The surface we are looking at is a mostly helical patch on a DUF721 domain-containing protein from Capnocytophaga. It is greasy in the middle, with charged side chains around it, and a nanobody covers it mainly with its CDR2 and CDR3 loops. Every structure and binding outcome here is computed, not measured.

Here is the target: MSSYNLRYNSETPLKDVILAIFKRYNLNYGIDKVRVKEAWVEVMGKTIVRYTVNVRLQGSRLYVTLNNASLREDLNYGKSKLVNMLNEHLQKEVVKDIIFL

And here is the starting nanobody: QVQLQESGGGLVQAGDSLRLSCAASGRTSSIKVVGWFRQAPGKEREFVAASILFTLYADSVKGRFTISRNNAKNTVYLQMNSLKPEDTAVYYCVALSRDYSNIDYLEEVADYWGQGTQVTVSS

The two are predicted to dock like this:
């Protein structure tokens, strides 16, 4: 119930401006959730996607479920490079860490 | 610039093993990705193996081929076991000077290619 319609009202309460800013941040996060899944596919390619069961973003942490234990170990060893490659593809620092499950 | 030179090819019988070497020279500290492609007569060039953040193999060689590196010697190896006549091809070493993980495009984006070494497997 916090959303507010900002029109020609120069006396709009500060709380309504703050809520509009938060709504904009939540929209950007929703876009980031979609874009990061697409980035995983593009950065890793079909071969790795074949082993990928699920990809989800919670905050700045990317959870990736893999159905191959050897691949999981290898990717976890190089995860700092993966973070950089994903964010470079996104042209934005969306991911700060990756958790392989 | 980086220069790649393959060696170790030859004629072997089915079931034999062979180890290919790929010696890198020049500005080798810039190399981030290494891999192998092969091309049989009358066929398109195909992916064999790559060492990036992880190791990937084509399904046709998985379990039989192993890619490895000796960074002190700037050399990449392809150990090929249980060779089959369908493994007959010219084998090419490739390298890329940036982090890259999508093998679907490795052939297009590779910075350096070797001249190739012939592997022939007779039945």
């Amino acid at each position: 119930m916090s959303s507010y319609n900002l029109r020609y009202n120069s006396e709009t309460p500060l709380k309504d401006v703050i809520l509009a800013i938060f709504k904009r941040y939540n929209l950007n996060y929703g876009i980031d959730k979609v874009r990061v899944k697409e980035a995983w596919v593009e950065v890793m390619g079909k071969t790795i996607v074949r082993y990928t069961v699920n990809v989800r973003l919670q905050g700045s942490r990317l959870y990736v479920t893999l159905n191959n234990a050897s691949l999981r170990e290898d990717l976890n060893y190089g995860k700092s490079k993966l973070v950089n490659m994903l964010n470079e593809h996104l042209q934005k620092e969306v991911v700060k860490d990756i958790i392989f499950l | 610039q980086v220069q790649l030179q393959e060696s170790g090819g030859g004629l072997v019988q089915a079931g034999d093993s062979l180890r290919l070497s790929c010696a890198a020279s020049g500005r080798t500290s810039s190399i981030k990705v290494v891999g192998w492609f092969r091309q049989a007569p009358g066929k398109e060039r195909e992916f064999v193996a790559a060492s990036i953040l992880f190791t990937l193999y084509a399904d046709s060689v998985k379990g039989r081929f192993t890619i490895s590196r000796n960074n002190a010697k700037n050399t990449v190896y392809l150990q090929m076991n249980s060779l089959k006549p369908e493994d007959t091809a010219v084998y090419y070493c490739v390298a890329l000077s940036r982090d890259y993980s999508n093998i679907d495009y490795l052939e297009e984006v590779a910075d350096y290619w070797g001249q190739g070494t012939q592997v022939t497997v007779s039945s």

Numbering runs sequentially along each chain, without an antibody scheme. Mutations are always in the binder, and each variant is compared with its parent, the best design so far.

## Variant 1: position 52

We begin with Ile52Ala in CDR2, where the isoleucine has no steady hold on the target. The variant is predicted to be a better binder and becomes the parent. Alanine makes no steady contact either. Binder Asp104 gains a hydrogen bond to target Thr47, while binder Asp59 loses its salt bridge to target Arg50, so the benefit is probably indirect.

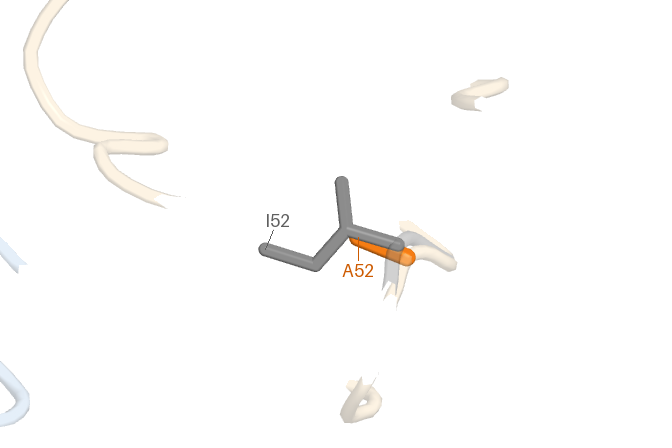
Ile52Ala has no target residue near enough to draw; close-ups show old side chains in gray, new ones in orange and target residues in blue. Throughout, dashed lines are the polar contacts of just the one model drawn; the text goes by what most predictions agree on, which may be fewer bonds.

## Variant 2: positions 56, 101 and 102

Now take Leu56Asn, Ser101Met and Asn102Asp. Leu56, in CDR2, rests on target Thr47. In CDR3, Ser101 and Asn102 hydrogen-bond to the target backbone, at Val43 and at Glu42 and Val43 respectively, and both touch its Met44. On this prediction, binding would be much weaker. No reliable bound arrangement emerges, and we cannot single out one mutation.

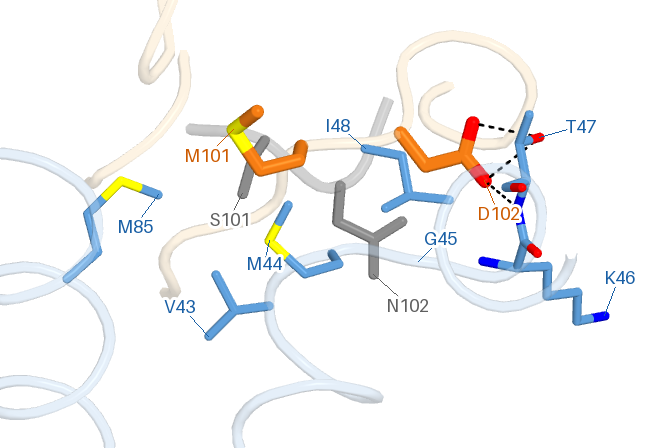
Asn102Asp and Ser101Met, with target residues Val43 through Ile48 and Met85.

## Variant 3: position 101

When Ser101Met alone replaces that hydrogen-bonding serine, binding should weaken. Methionine touches target Met44 and Met85, but the Val43 bond goes, as do two binder contacts with target Thr47. Perhaps a long side chain fits awkwardly among its present neighbors.

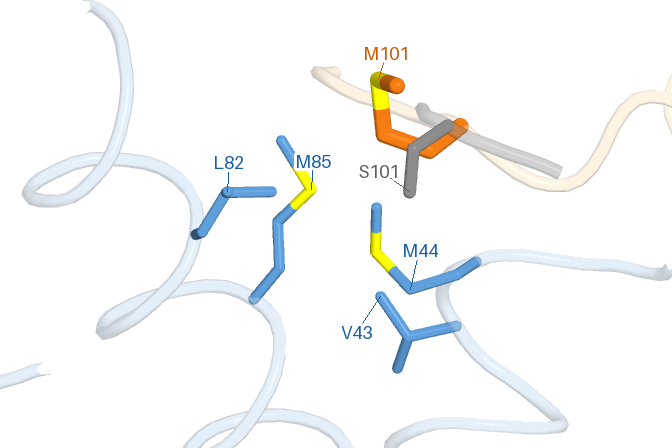
Ser101Met, with target Val43, Met44, Leu82 and Met85.

## Variant 4: position 103

Ile103Val trims a CDR3 residue with no steady target contact. The model makes this a worse binder than the parent. Valine makes none either, but neighboring Asp104 loses its hydrogen bond to target Thr47, hinting at a shifted loop.

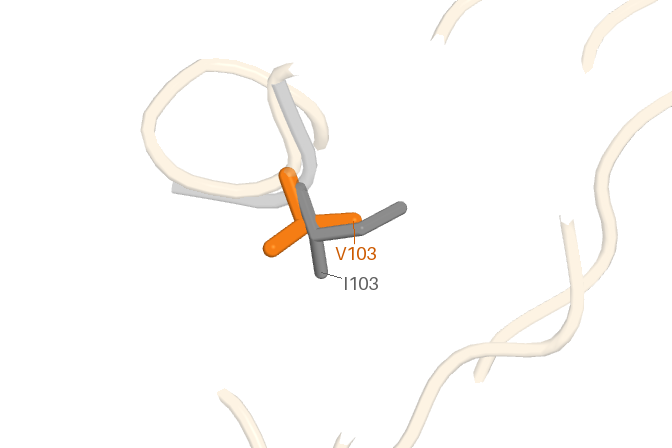
Ile103Val, with no target residue near enough to draw.

## Variant 5: position 53

Leu53Phe enlarges a CDR2 residue lying against target Lys81 and Leu82. On this prediction, binding would be about the same, so the parent stays. The ring also reaches target Leu75, Gly78 and Met85, but binder Phe54 lets go of target Leu71, which may offset the gain.

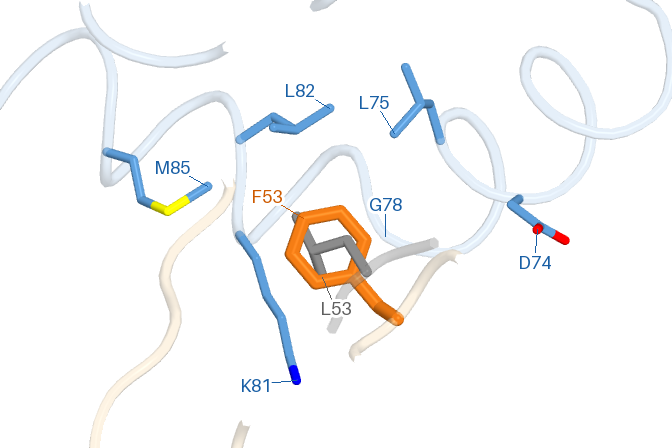
Leu53Phe, with target Leu75, Gly78, Lys81, Leu82 and Met85.

## Variant 6: positions 54, 56 and 101

Here Phe54Leu joins Leu56Asn and Ser101Trp. Phe54 nestles among target Met44, Ile48, Leu71, Asp74 and Leu75, while the other two hold target Thr47 and Val43. With all three applied, binding should weaken sharply. The model cannot place the nanobody convincingly, perhaps because so much packing changes at once.

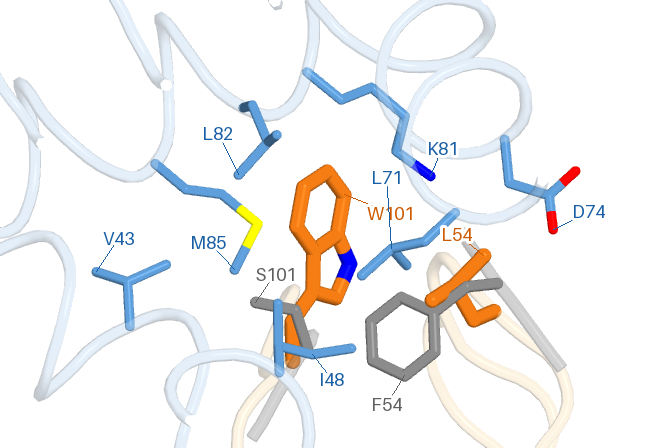
Ser101Trp and Phe54Leu, with target residues including Val43, Ile48, Leu71 and Met85.

## Variant 7: positions 100, 101 and 104

Next come Tyr100Arg, Ser101Met and Asp104Asn, all in CDR3. Tyr100 grazes target Met85, Ser101 bonds to target Val43, and Asp104 bonds to target Thr47 and the Lys46 backbone. This is predicted to be a far worse binder, with no dependable placement. Added positive charge may suit this lysine-bearing surface poorly, though that is not tested separately.

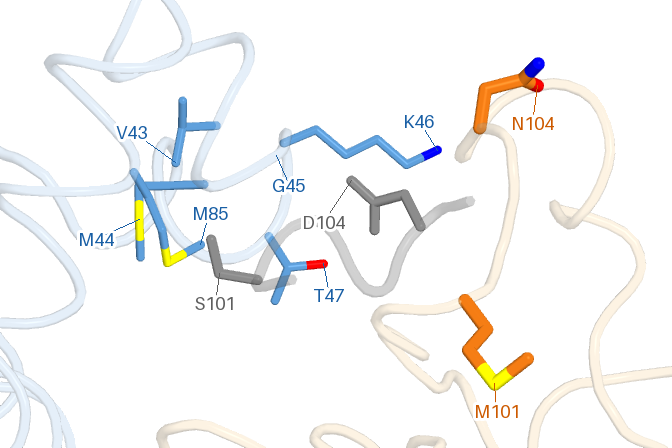
Asp104Asn and Ser101Met, laid onto the parent's pose, with target Val43 through Thr47 and Met85.

## Variant 8: position 101

Ser101Leu puts a branched, greasy side chain where serine bonds to target Val43. On this prediction, binding would be weaker. Like methionine, leucine touches target Met44 and Met85 without that bond, again suggesting that bulk is awkward in this parent.

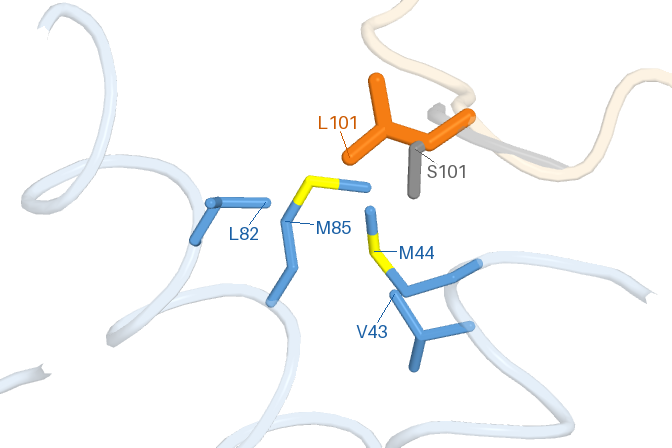
Ser101Leu, with target Val43, Met44, Leu82 and Met85.

## Variant 9: positions 53, 54 and 100

Leu53Phe, Phe54Tyr and Tyr100Lys alter the residues against target Leu82, Leu75 and Met85, respectively. With these applied, binding should weaken greatly, and the binding position becomes uncertain. Leu53Phe was tolerated alone, so suspicion falls on the other two or on the combination.

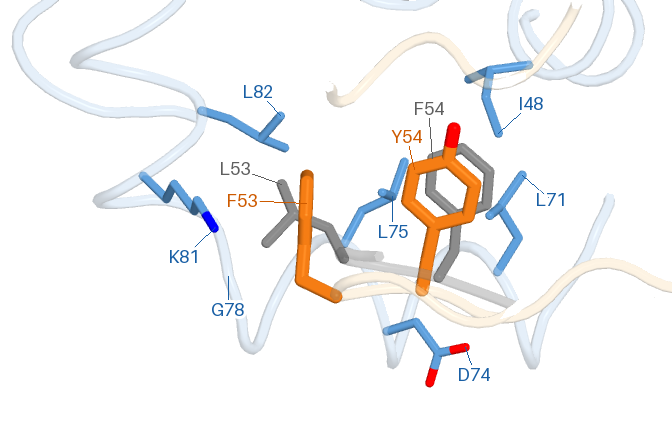
Phe54Tyr and Leu53Phe, with target residues including Ile48, Leu71, Leu75 and Leu82.

## Variant 10: position 105

Tyr105Lys replaces a CDR3 tyrosine that has no steady target contact. The variant is predicted to be a better binder, and we carry it forward. Lysine just brushes target Glu42, so attraction between opposite charges is a plausible reason. The gain comes even though binder Ser101 loses its bond to target Val43.

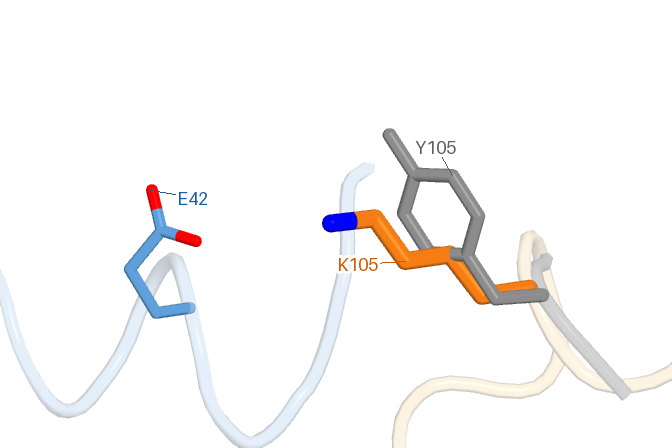
Tyr105Lys, with target Glu42.

## Variant 11: position 101

We apply Ser101Met to this parent, whose serine touches only target Met44. On this prediction, binding would be weaker. Methionine adds target Met85, and binder Lys105 forms a salt bridge with target Glu42, but binder Leu56 and Asp104 each lose a contact with target Thr47. Crowding may be displacing the loops.

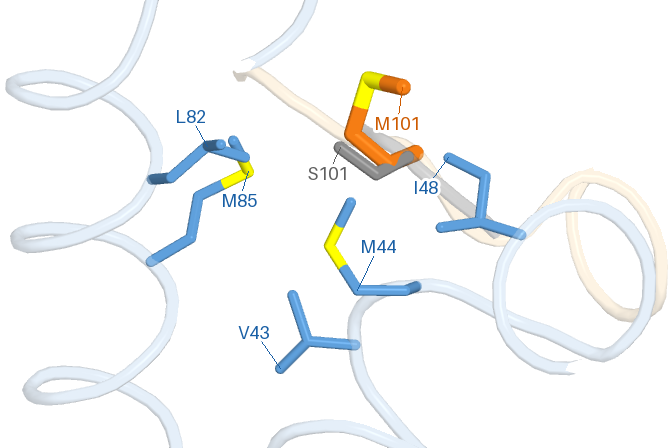
Ser101Met, with target Val43, Met44, Ile48, Leu82 and Met85.

## Variant 12: position 56

Leu56Phe enlarges the residue resting on target Thr47. When it is applied, binding should remain about the same, and we keep the parent. The ring extends to target Ile48 and Tyr51, so there seems to be room here, but little reward for filling it.

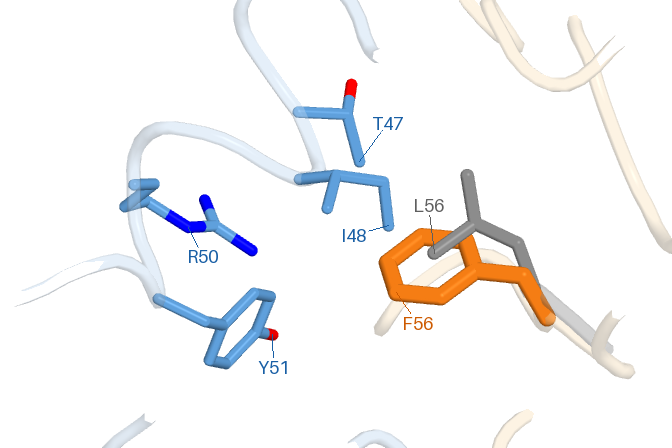
Leu56Phe, with target Thr47, Ile48, Arg50 and Tyr51.

## Variant 13: position 54

Phe54Leu, by itself, removes the ring lying against target Ile48, Leu71, Asp74 and Leu75. The model makes this a far worse binder. Leucine touches the same four residues, so the contacts do not readily explain the drop.

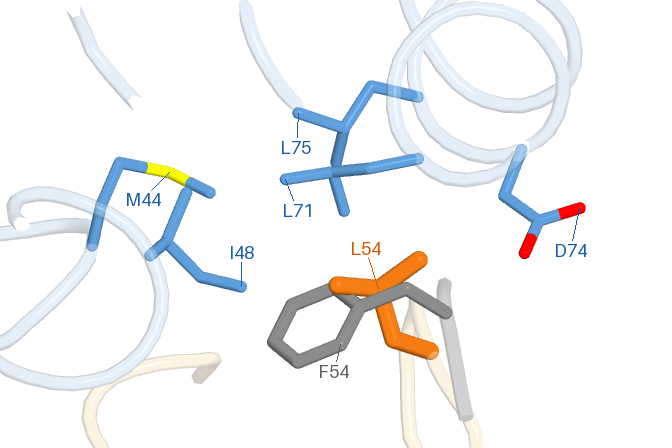
Phe54Leu, with target Met44, Ile48, Leu71, Asp74 and Leu75.

## Variant 14: positions 54, 101 and 103

Now consider Phe54Ala, Ser101Met and Ile103Val. Phe54 occupies that same hollow, Ser101 touches target Met44, and Ile103 only skims it. On this prediction, binding would be stronger, and all three mutations pass into the new parent.

Ala54 makes only glancing contacts, as does Val103, while Met101 lies against target Met44, Ile48 and Met85. Binder Leu56 also reaches target Ile48, and Lys105 forms its salt bridge with target Glu42. Notice that Ser101Met and Ile103Val each did worse alone. Removing the ring may make room for methionine arriving from the other loop, but the credit belongs to the combination.

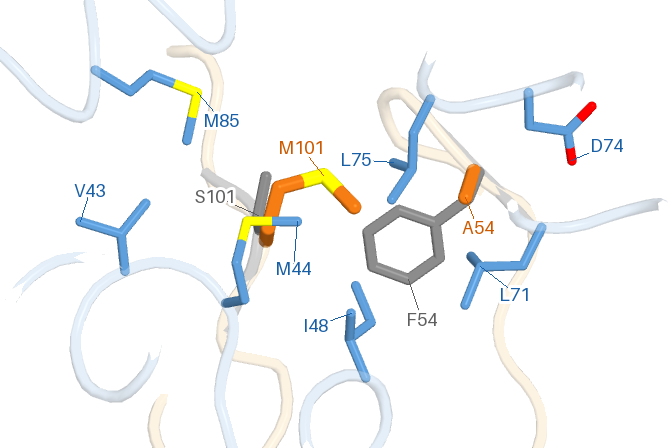
Ser101Met and Phe54Ala, with target residues including Met44, Ile48, Leu75 and Met85.

## Variant 15: position 101

Met101Tyr swaps a ring for the flexible chain touching target Met44, Ile48 and Met85. When it is applied, binding should weaken greatly. Tyrosine keeps those contacts and adds target Leu82, which binder Leu53 loses. A rigid ring with a polar tip probably fits this greasy space badly.

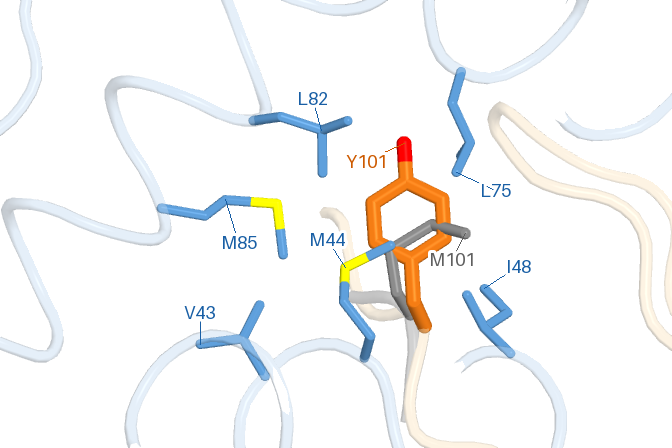
Met101Tyr, with target residues including Met44, Ile48, Leu82 and Met85.

## Variant 16: position 101

Met101Leu replaces the same methionine. The variant is predicted to be about as good a binder as the parent, which stays. Leucine touches the same three target residues, although binder Asp99 loses its salt bridge with target Lys81. Either medium-sized hydrophobic side chain seems to serve in this setting.

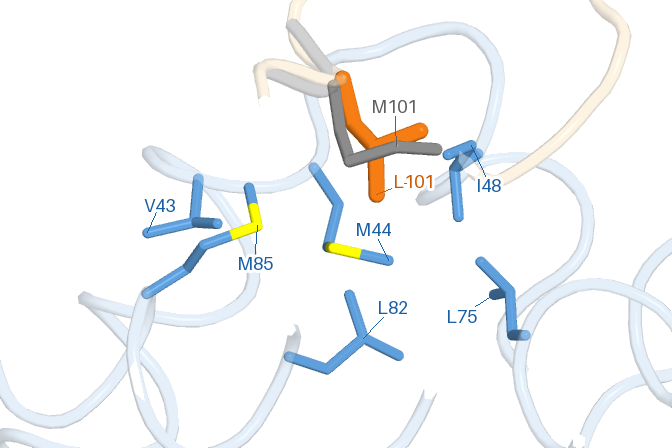
Met101Leu, with target residues including Met44, Ile48 and Met85.

## Variant 17: position 59

Asp59Thr removes a CDR2 charge that, in this parent, forms a salt bridge with target Arg50. On this prediction, binding would be little different, so aspartate stays. Threonine only brushes the arginine, suggesting that the bridge contributes little.

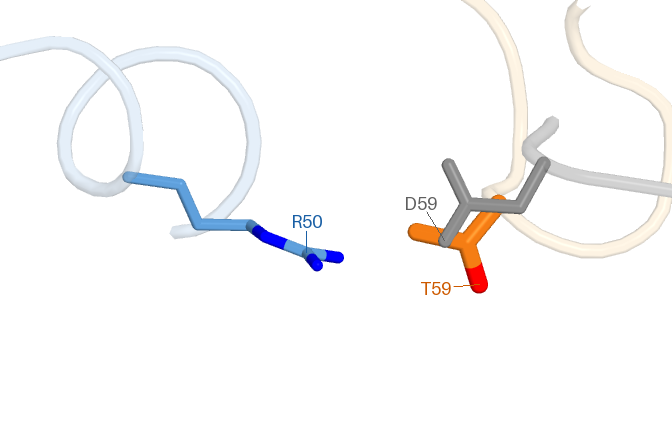
Asp59Thr, with target Arg50.

## Variant 18: positions 54, 100 and 102

Take Ala54Gly, Tyr100Phe and Asn102Gly. Ala54 lightly touches target Leu71, Asp74 and Leu75, Tyr100 grazes target Met85, and Asn102 bonds to the target backbone at Glu42 and Val43. With these applied, binding should weaken sharply. No trustworthy complex emerges. Two glycines may loosen the loops, and the asparagine side chain is gone, but we cannot separate those effects.

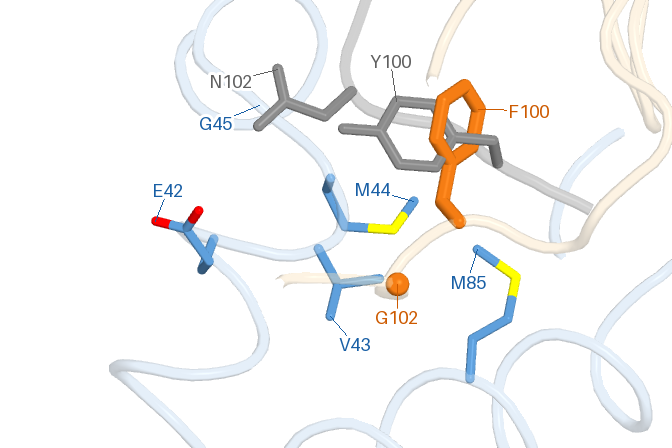
Asn102Gly and Tyr100Phe, laid onto the parent's pose, with target Glu42 through Gly45 and Met85.

## What this target wants

The best design is variant 14, carrying Ile52Ala, Phe54Ala, Ser101Met, Ile103Val and Tyr105Lys. It is predicted to bind far better than the start, with a confidently modelled interface.

Here is its sequence: QVQLQESGGGLVQAGDSLRLSCAASGRTSSIKVVGWFRQAPGKEREFVAASALATLYADSVKGRFTISRNNAKNTVYLQMNSLKPEDTAVYYCVALSRDYMNVDKLEEVADYWGQGTQVTVSS

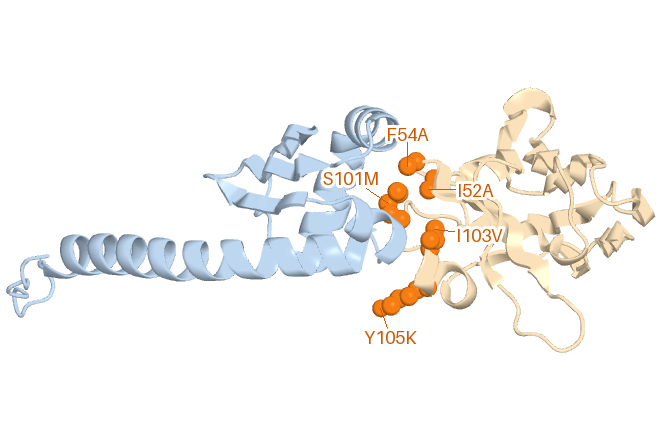
The final complex, with the target in pale blue, the binder in pale orange and side chains differing from the start as orange spheres.

The predictions favor methionine or leucine at binder position 101, against target Met44, Ile48 and Met85, but only in the company of Ala54 and Val103. Leucine or phenylalanine at 53 and 56 covers the neighboring surface. They also favor alanine at 52 and lysine at 105, facing target Glu42.

The best design keeps Asn102 and Asp104 on the target backbone, Asp99 paired with target Lys81, and framework Lys62 bonded to target Tyr51, though none is tested alone. The charge at 59 appears dispensable.

The predictions argue against tyrosine at 101, leucine at 54, and enlarging 101 on its own while Phe54 remains. Above all, they favor choosing 54 and 101 together, since touching more of this target does not by itself improve predicted binding.